# Designing a minibinder against an Oppiella nova arrestin-like protein

The target was the arrestin C-terminal-like domain-containing protein from Oppiella nova, possibly a single domain of it.

Target sequence: MDKIQLKDLDISLEGNKRNYMPGDTVNGTVSFTVTGGRMEVSRVRIALTCQTKTSWVENPGLRQHREGHTYSDQKTYIHFVYKIPDQLALKHLEPGKHQIPFDFKLPVEDIAPSYESDHGVIEYYVEVTIDETTVDEVQTVKTGITVQAPMRNNLHVSVDGTVEKVFTFPSVGVGSIKMYASVVKKGFASGHRIEVDSFTWNRSSLDATPRVTLYQTQVYMCGERHKAVDVALTDALVGQVIKGSAQGMESFVLTIPDGLPLSFKSSLITVKYFAHLTLDIPYAIDLHINLPIVITTKEALNNEIIIT

Starting binder: MFFGDDGKLPYILSDEQLEELKNIISPEFLEELKEEYKEENGTDDDISDDEILRVNARNLYHLLDEWDF

Predicted complex (target, then binder):
Amino acid sequence: MDKIQLKDLDISLEGNKRNYMPGDTVNGTVSFTVTGGRMEVSRVRIALTCQTKTSWVENPGLRQHREGHTYSDQKTYIHFVYKIPDQLALKHLEPGKHQIPFDFKLPVEDIAPSYESDHGVIEYYVEVTIDETTVDEVQTVKTGITVQAPMRNNLHVSVDGTVEKVFTFPSVGVGSIKMYASVVKKGFASGHRIEVDSFTWNRSSLDATPRVTLYQTQVYMCGERHKAVDVALTDALVGQVIKGSAQGMESFVLTIPDGLPLSFKSSLITVKYFAHLTLDIPYAIDLHINLPIVITTKEALNNEIIIT
Amino acid sequence: MFFGDDGKLPYILSDEQLEELKNIISPEFLEELKEEYKEENGTDDDISDDEILRVNARNLYHLLDEWDF
């Protein structure tokens, strides 16, 4: 071949490592081959990027035949450009194989985990761009990485809640129902079990039945506009009926599904979890308690950070 | 109950939470929510700041810090 080419542009990660934690260093090498003569370039750029995108459709409530509106946003959370050493400043690429080592240190704090859903993504990747002046071409290659950024703060702190409803009945007078619920710690990993303690004081004539479900809430942003998605992660565990004028105590064991996204908050996407208790009261308004739960990693549970 | 009759989670804002939201969201966005409400419901009736925040509680509730990690 007698024409000048830059080919086999590739990014390799040291040890083929694709999973990273905050504070890790992403080490790799950009490689390519120049054939047919010397290639002139105006720029070689190697960057680590974290980019997030949100998108969803909303339909008008009363205008069922009207087209829905798409809300979308994107933001670059991280963009680090690797500074290539002067002895590797690449204005003229001689024929042959070229290798450019790089490293990027991930921040220790304030970074979001990789995430993917129907309404949003958080992606990390290394990208190389070469502007080939000789042939007036731009080549771009990127390779994705996965970042896990587990929450570590106060994972063994208990969580509780209480709710009370007072009833007024003609000719019977005043009654009440009170519920208290707790978990001994808020931090858990996927596949673990949550023990939820429930206490009900039924000072009414009504029957009441406690139940508990594990929920995930996803929140997506576009400017000030928001979309919240609530997902029941378990079937409801239904407890014993607490008859009028009775009280009851019951413990529920929720099994956390495997492979859940980590709990996190970021500017465009937030993922939260909670145990939701409902006290079902037939023909009356139900009572509710949310107990916040943090989905983290087993490693983070063993290396908790206590904040006073 | 905001969503209670279909089994969905209820989102009820206290007066304190309403005031916190007013400090977080812009007046321009608040008016945008009101105009969308009127269009979606086929009404020209004015709606108060407090009521429009309550109608949008499901989305707005998550701007509050009370679900601390």

All structures and binding effects described here were computed, not measured.

## Step 1: L33F

Leu33, in the binder's second helix, only grazed the target's Arg225. Phenylalanine here was predicted to weaken binding. The variant had no reliable pose, perhaps because the rigid ring fitted poorly where leucine had sat, and the starting binder remained the working design.

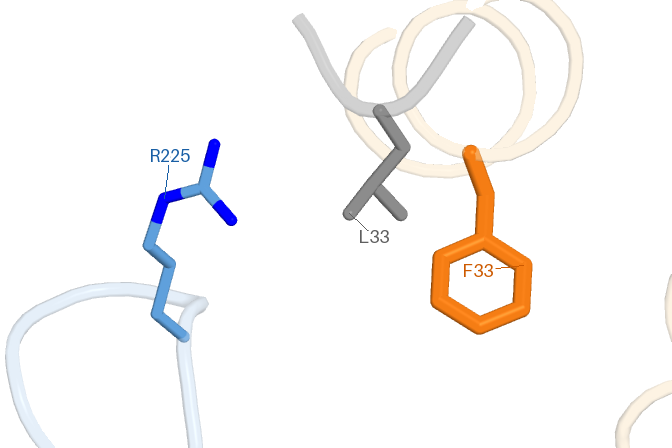
L33F beside target Arg225, with the old side chain gray, the new one orange and target residues blue. In every panel, a dashed line is a polar contact in that particular model; the discussion ignores those that don't recur across predictions.

## Step 2: L9I

The binder's loop residue Leu9 lay against target Tyr215, Asp230, Phe274 and His276. Isoleucine left predicted binding essentially unchanged. It lost the Asp230 contact but kept all three rings, suggesting that either hydrophobic shape could cover this patch. Leucine stayed.

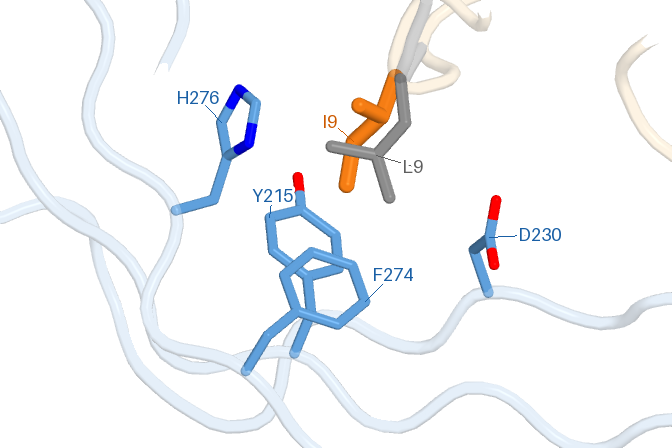
L9I with target Tyr215, Asp230, Phe274 and His276.

## Step 3: N59F

Asn59, in the binder's third helix, hydrogen-bonded to the backbone of target Ala228. The predicted effect of phenylalanine was negative, and no dependable pose emerged. A phenyl ring cannot replace an amide's hydrogen bond, which may explain the loss.

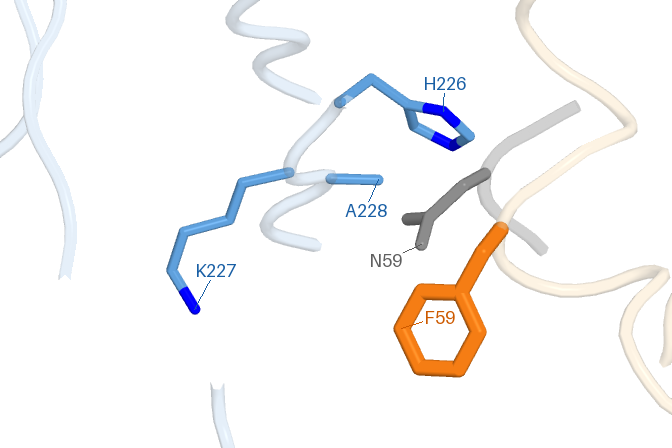
N59F with target His226, Lys227 and Ala228.

## Step 4: F29M

From the binder's second helix, Phe29 rested on target Glu224 and Arg225. Methionine was predicted to diminish binding, and the binder's placement became uncertain. A flexible chain probably covered these long side chains less well than a flat ring.

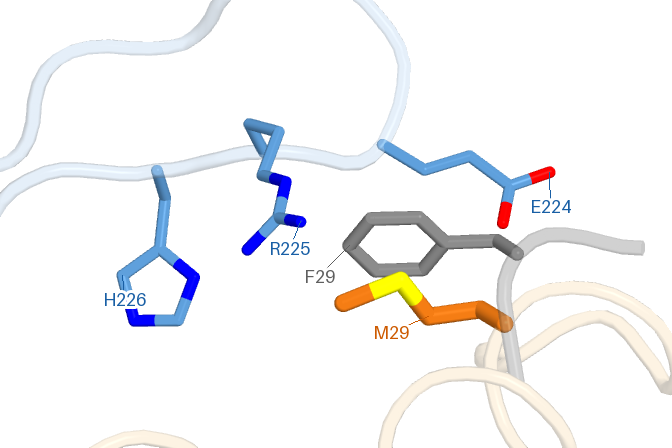
F29M with target Glu224, Arg225 and His226.

## Step 5: D68Q

Asp68, in the binder's C-terminal loop, had no lasting contact with the target. Glutamine was predicted to boost binding greatly. It hydrogen-bonded to target Lys265, its backbone bonded to target Lys272, and the binder's Trp67 gained contact with target Thr217. Although an acid might seem the natural partner for lysines, the longer amide probably had better reach and helped seat the tail. D68Q entered the working design.

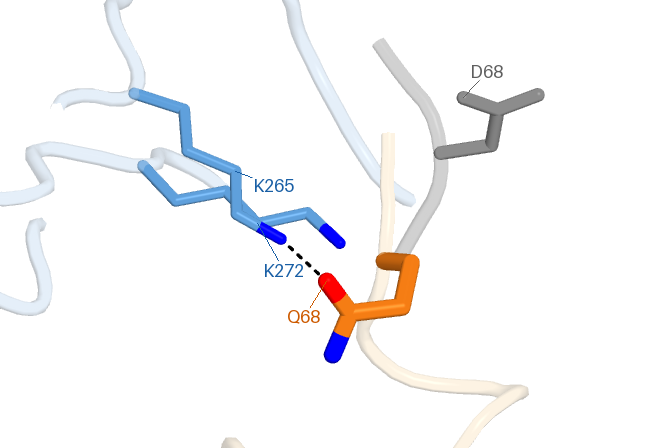
D68Q with target Lys265 and Lys272.

## Step 6: R58K

Arg58, in the binder's third helix, formed a salt bridge with target Asp230. Lysine was predicted to strengthen binding. It gave up the bridge and settled against target Ala228, while the backbone of binder Gly7 gained a hydrogen bond to target Tyr215. The slimmer side chain may have let its surroundings fit better. R58K was carried forward alongside D68Q.

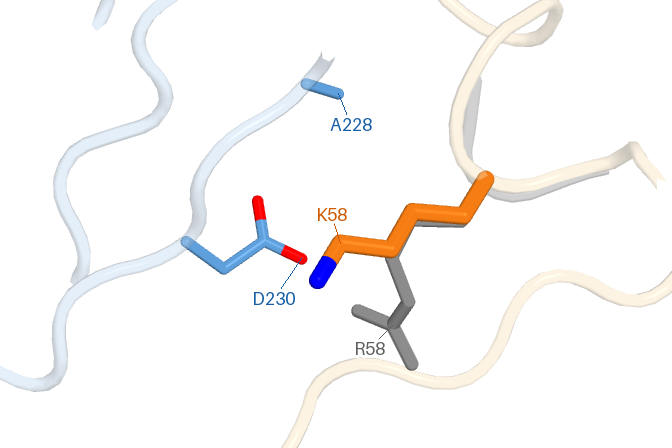
R58K with target Ala228 and Asp230.

## Step 7: G4D

Gly4, in the binder's N-terminal loop, brushed target Asp286. With aspartate, the predicted effect was negative. The new residue found no stable partner; repulsion from that target acid or reduced backbone freedom could have been responsible. Glycine was retained.

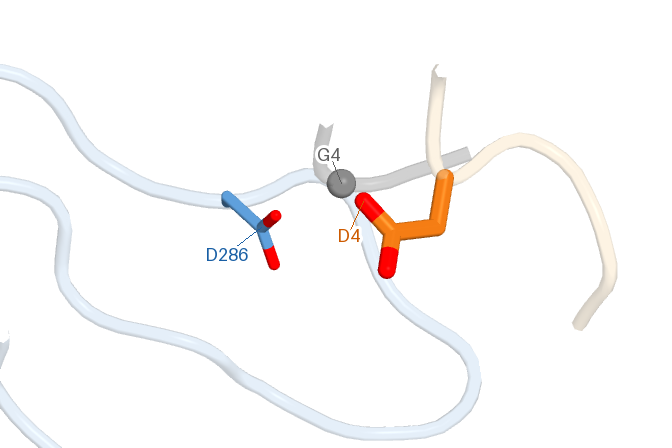
G4D near target Asp286.

## Step 8: F69Y

The binder's last residue, Phe69, nestled among target Met151, Ser263, Phe264, Lys265, Thr270 and Lys272. Tyrosine was predicted to weaken binding sharply. The binder shifted, and the ring kept only Met151, Phe264 and Lys265 of those partners. Binder His62 found new contacts but lost its hydrogen bond to target His226. The pocket probably accommodated the added hydroxyl poorly.

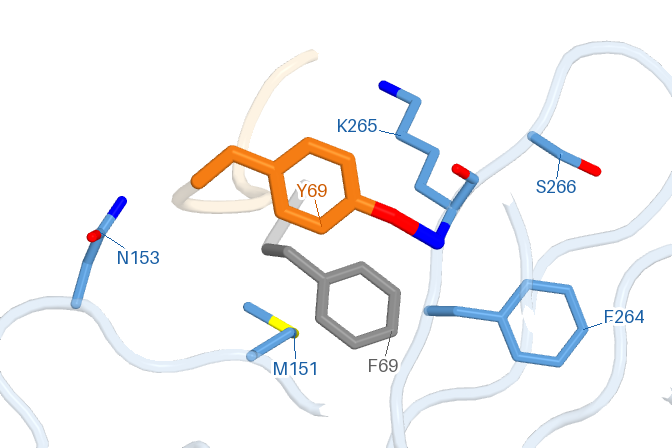
F69Y with target Met151, Asn153, Phe264, Lys265 and Ser266, the old binder overlaid on the new pose.

## Step 9: E32R

Glu32, in the binder's second helix, made a salt bridge with target Arg225. Reversing its charge had a strongly negative predicted effect. The two arginines now lay close together, so repulsion in place of attraction was the likely cause. Contacts also rearranged farther away, around binder His62 and Trp67.

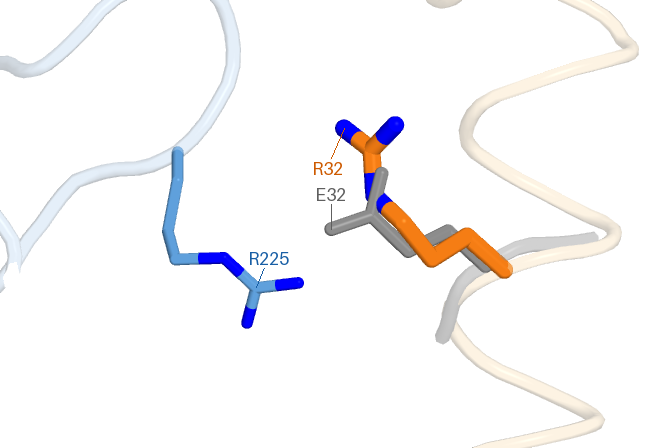
E32R beside target Arg225.

## Step 10: S26V

The binder's loop residue Ser26 hydrogen-bonded to target Glu224 through both backbone and side chain. Valine was predicted to diminish binding severely, leaving no credible pose. Its branched, nonpolar side chain presumably offered the carboxylate nothing in place of the hydroxyl.

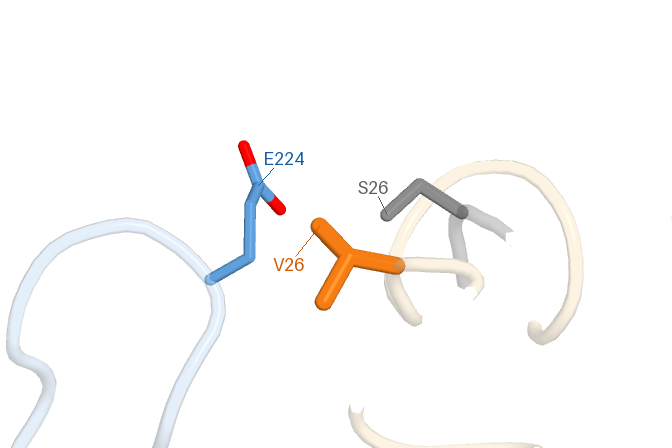
S26V beside target Glu224.

## Step 11: H62L

His62, in the binder's third helix, touched target Val219 and His226 and hydrogen-bonded to the latter. For leucine, the predicted effect was large and negative. The complex could not be modelled reliably, but the result suggested that hydrophobic bulk alone could not replace a ring that both packs and bonds.

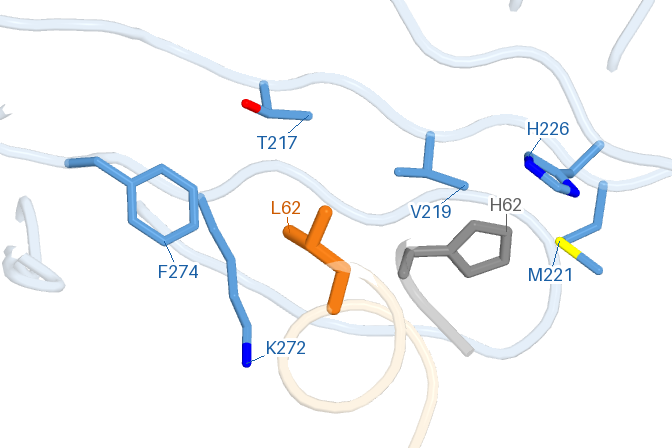
H62L with target Thr217, Val219, Met221, His226, Lys272 and Phe274.

## Step 12: P10A

The binder's loop residue Pro10 sat against target His276 and His288. Alanine was predicted to weaken binding substantially. It held no lasting contact, the pose moved, and binder Leu9 lost target His276. Binder Phe2 and Phe3 picked up contacts, evidently without compensating. Proline probably supplied both a packing surface and a constraint on the loop.

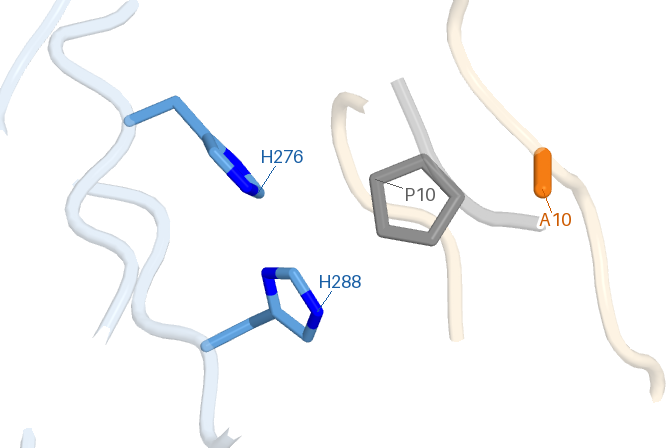
P10A with target His276 and His288.

## Step 13: F29Y

The binder's Phe29, still lying on target Glu224 and Arg225, was changed to tyrosine. This was predicted to diminish binding greatly, and no trustworthy pose remained to show why. Together with the methionine result, it suggested that the site preferred a flat ring without a polar tip.

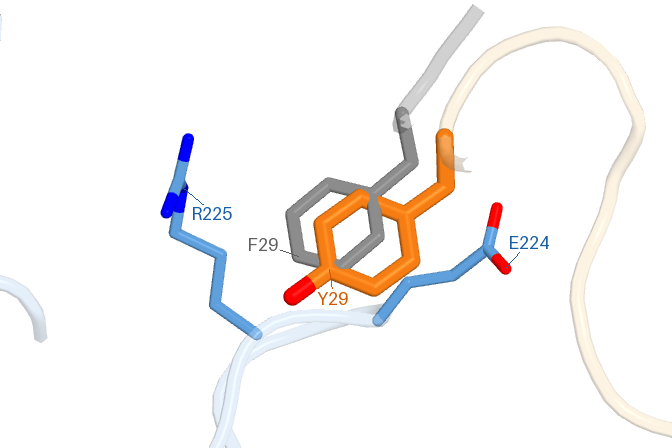
F29Y with target Glu224 and Arg225.

## Step 14: N59D

In the working design, binder Asn59 touched target His226 as well as bonding to the backbone of target Ala228. The predicted effect of aspartate was strongly negative. The pose shifted, the Ala228 bond gave way to a backbone bond with target His226, and the new charge lay near target Glu58. Like phenylalanine, aspartate lacks a side-chain hydrogen-bond donor, and here repulsion probably added to the cost.

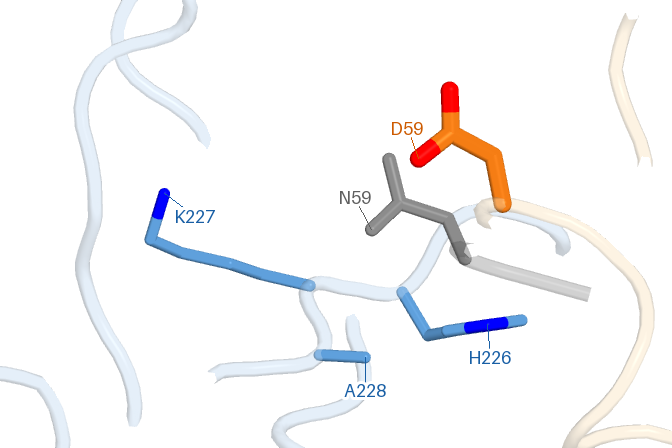
N59D with target His226, Lys227 and Ala228.

## Step 15: Y11K

The binder's loop residue Tyr11 leaned on target Asp230 and hydrogen-bonded to it. Lysine was predicted to weaken binding markedly, and the variant could not be placed with confidence. A possible salt bridge apparently did not make up for a rigid ring and its well-positioned hydroxyl.

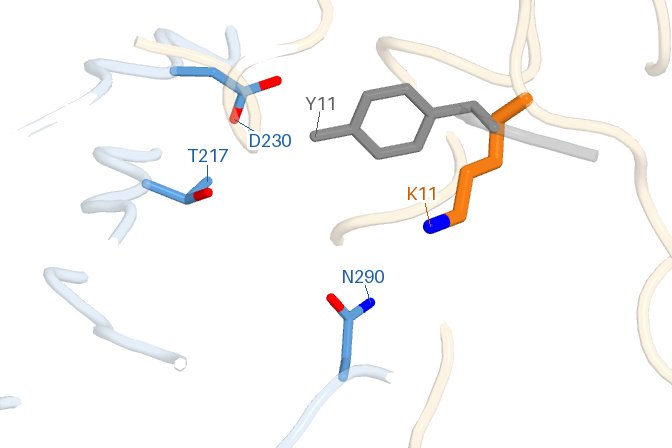
Y11K with target Thr217, Asp230 and Asn290, the variant overlaid on the earlier design's pose.

## Step 16: L60Y

Leu60, in the binder's third helix, made no consistent target contact. Tyrosine was predicted to boost binding. It packed against target His226 and hydrogen-bonded to the backbone of target Glu224 and His226. Binder Asn59 also gained contact with target Lys227, although the bond from binder Gly7 to target Tyr215 disappeared. The longer, hydroxyl-tipped side chain likely reached backbone groups that leucine could not use. L60Y joined the working design.

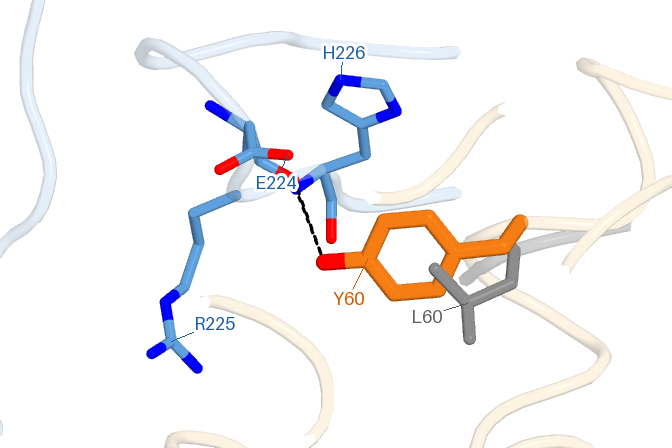
L60Y with target Glu224, Arg225 and His226.

## Step 17: S26R

Binder Ser26, with its backbone and side-chain bonds to target Glu224, was changed to arginine. The predicted effect was roughly neutral. Arginine lay along Glu224 and formed a salt bridge with it. Set beside valine, this suggested that the acid needed a polar partner, whether small or large. Serine stayed.

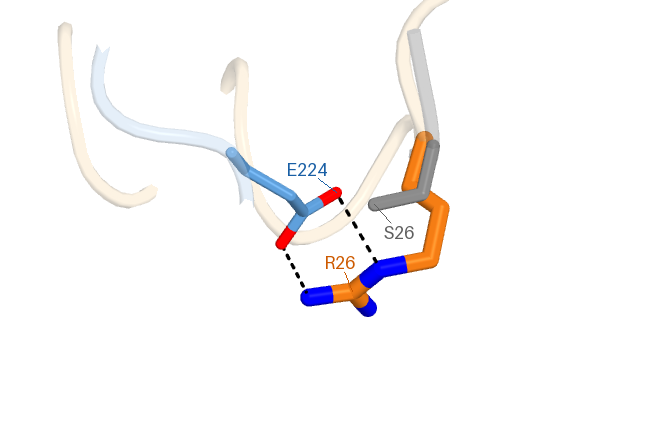
S26R beside target Glu224.

## The final design

The best design overall carried R58K/L60Y/D68Q. It had a confidently modelled interface and was predicted to bind far more strongly than the starting binder.

Final sequence: MFFGDDGKLPYILSDEQLEELKNIISPEFLEELKEEYKEENGTDDDISDDEILRVNAKNYYHLLDEWQF

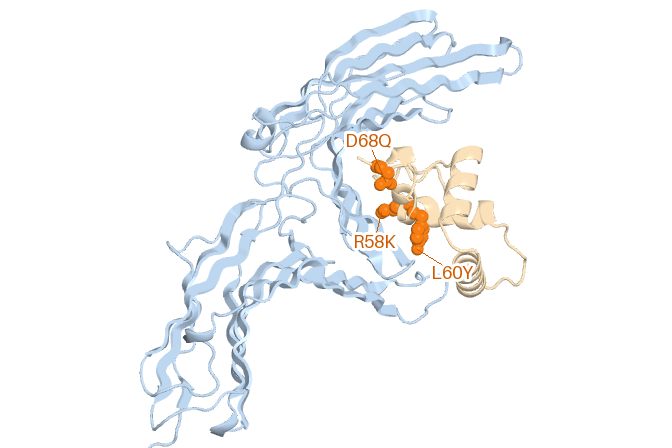
The final complex, with the target pale blue, the binder pale orange and the changed side chains as orange spheres.

## What this target wants from a binder

The predictions favored close polar matching along target residues 224 to 228. Target Glu224 suited serine or arginine at binder position 26, while target Arg225 suited phenylalanine at 29 and an acid at 32. In the binder's third helix, Asn59, Tyr60 and His62 combined packing with hydrogen bonds around target His226 and Ala228, and lysine was preferred to arginine at 58.

Near the binder's N-terminus, the predictions favored leucine or isoleucine at 9 and proline at 10 against the target's aromatic and histidine rings, with tyrosine at 11 for target Asp230. At the other end, they favored glutamine at 68 for target Lys265 and phenylalanine at 69 for the pocket by target Met151 and Phe264. Binder Glu36, Glu39, Leu63 and Trp67 also made contacts but were never varied.

The changes to avoid, by these predictions, were like charges near target residues (arginine at binder position 32, aspartate at 59 and possibly at 4), nonpolar replacements at 26, 59 or 62, and hydroxyls on the rings at 29 or 69. Phenylalanine at 33, methionine at 29, alanine at 10 and lysine at 11 were also disfavored. The largest predicted gain came from giving an idle position a side chain able to reach the target and hydrogen-bond to it.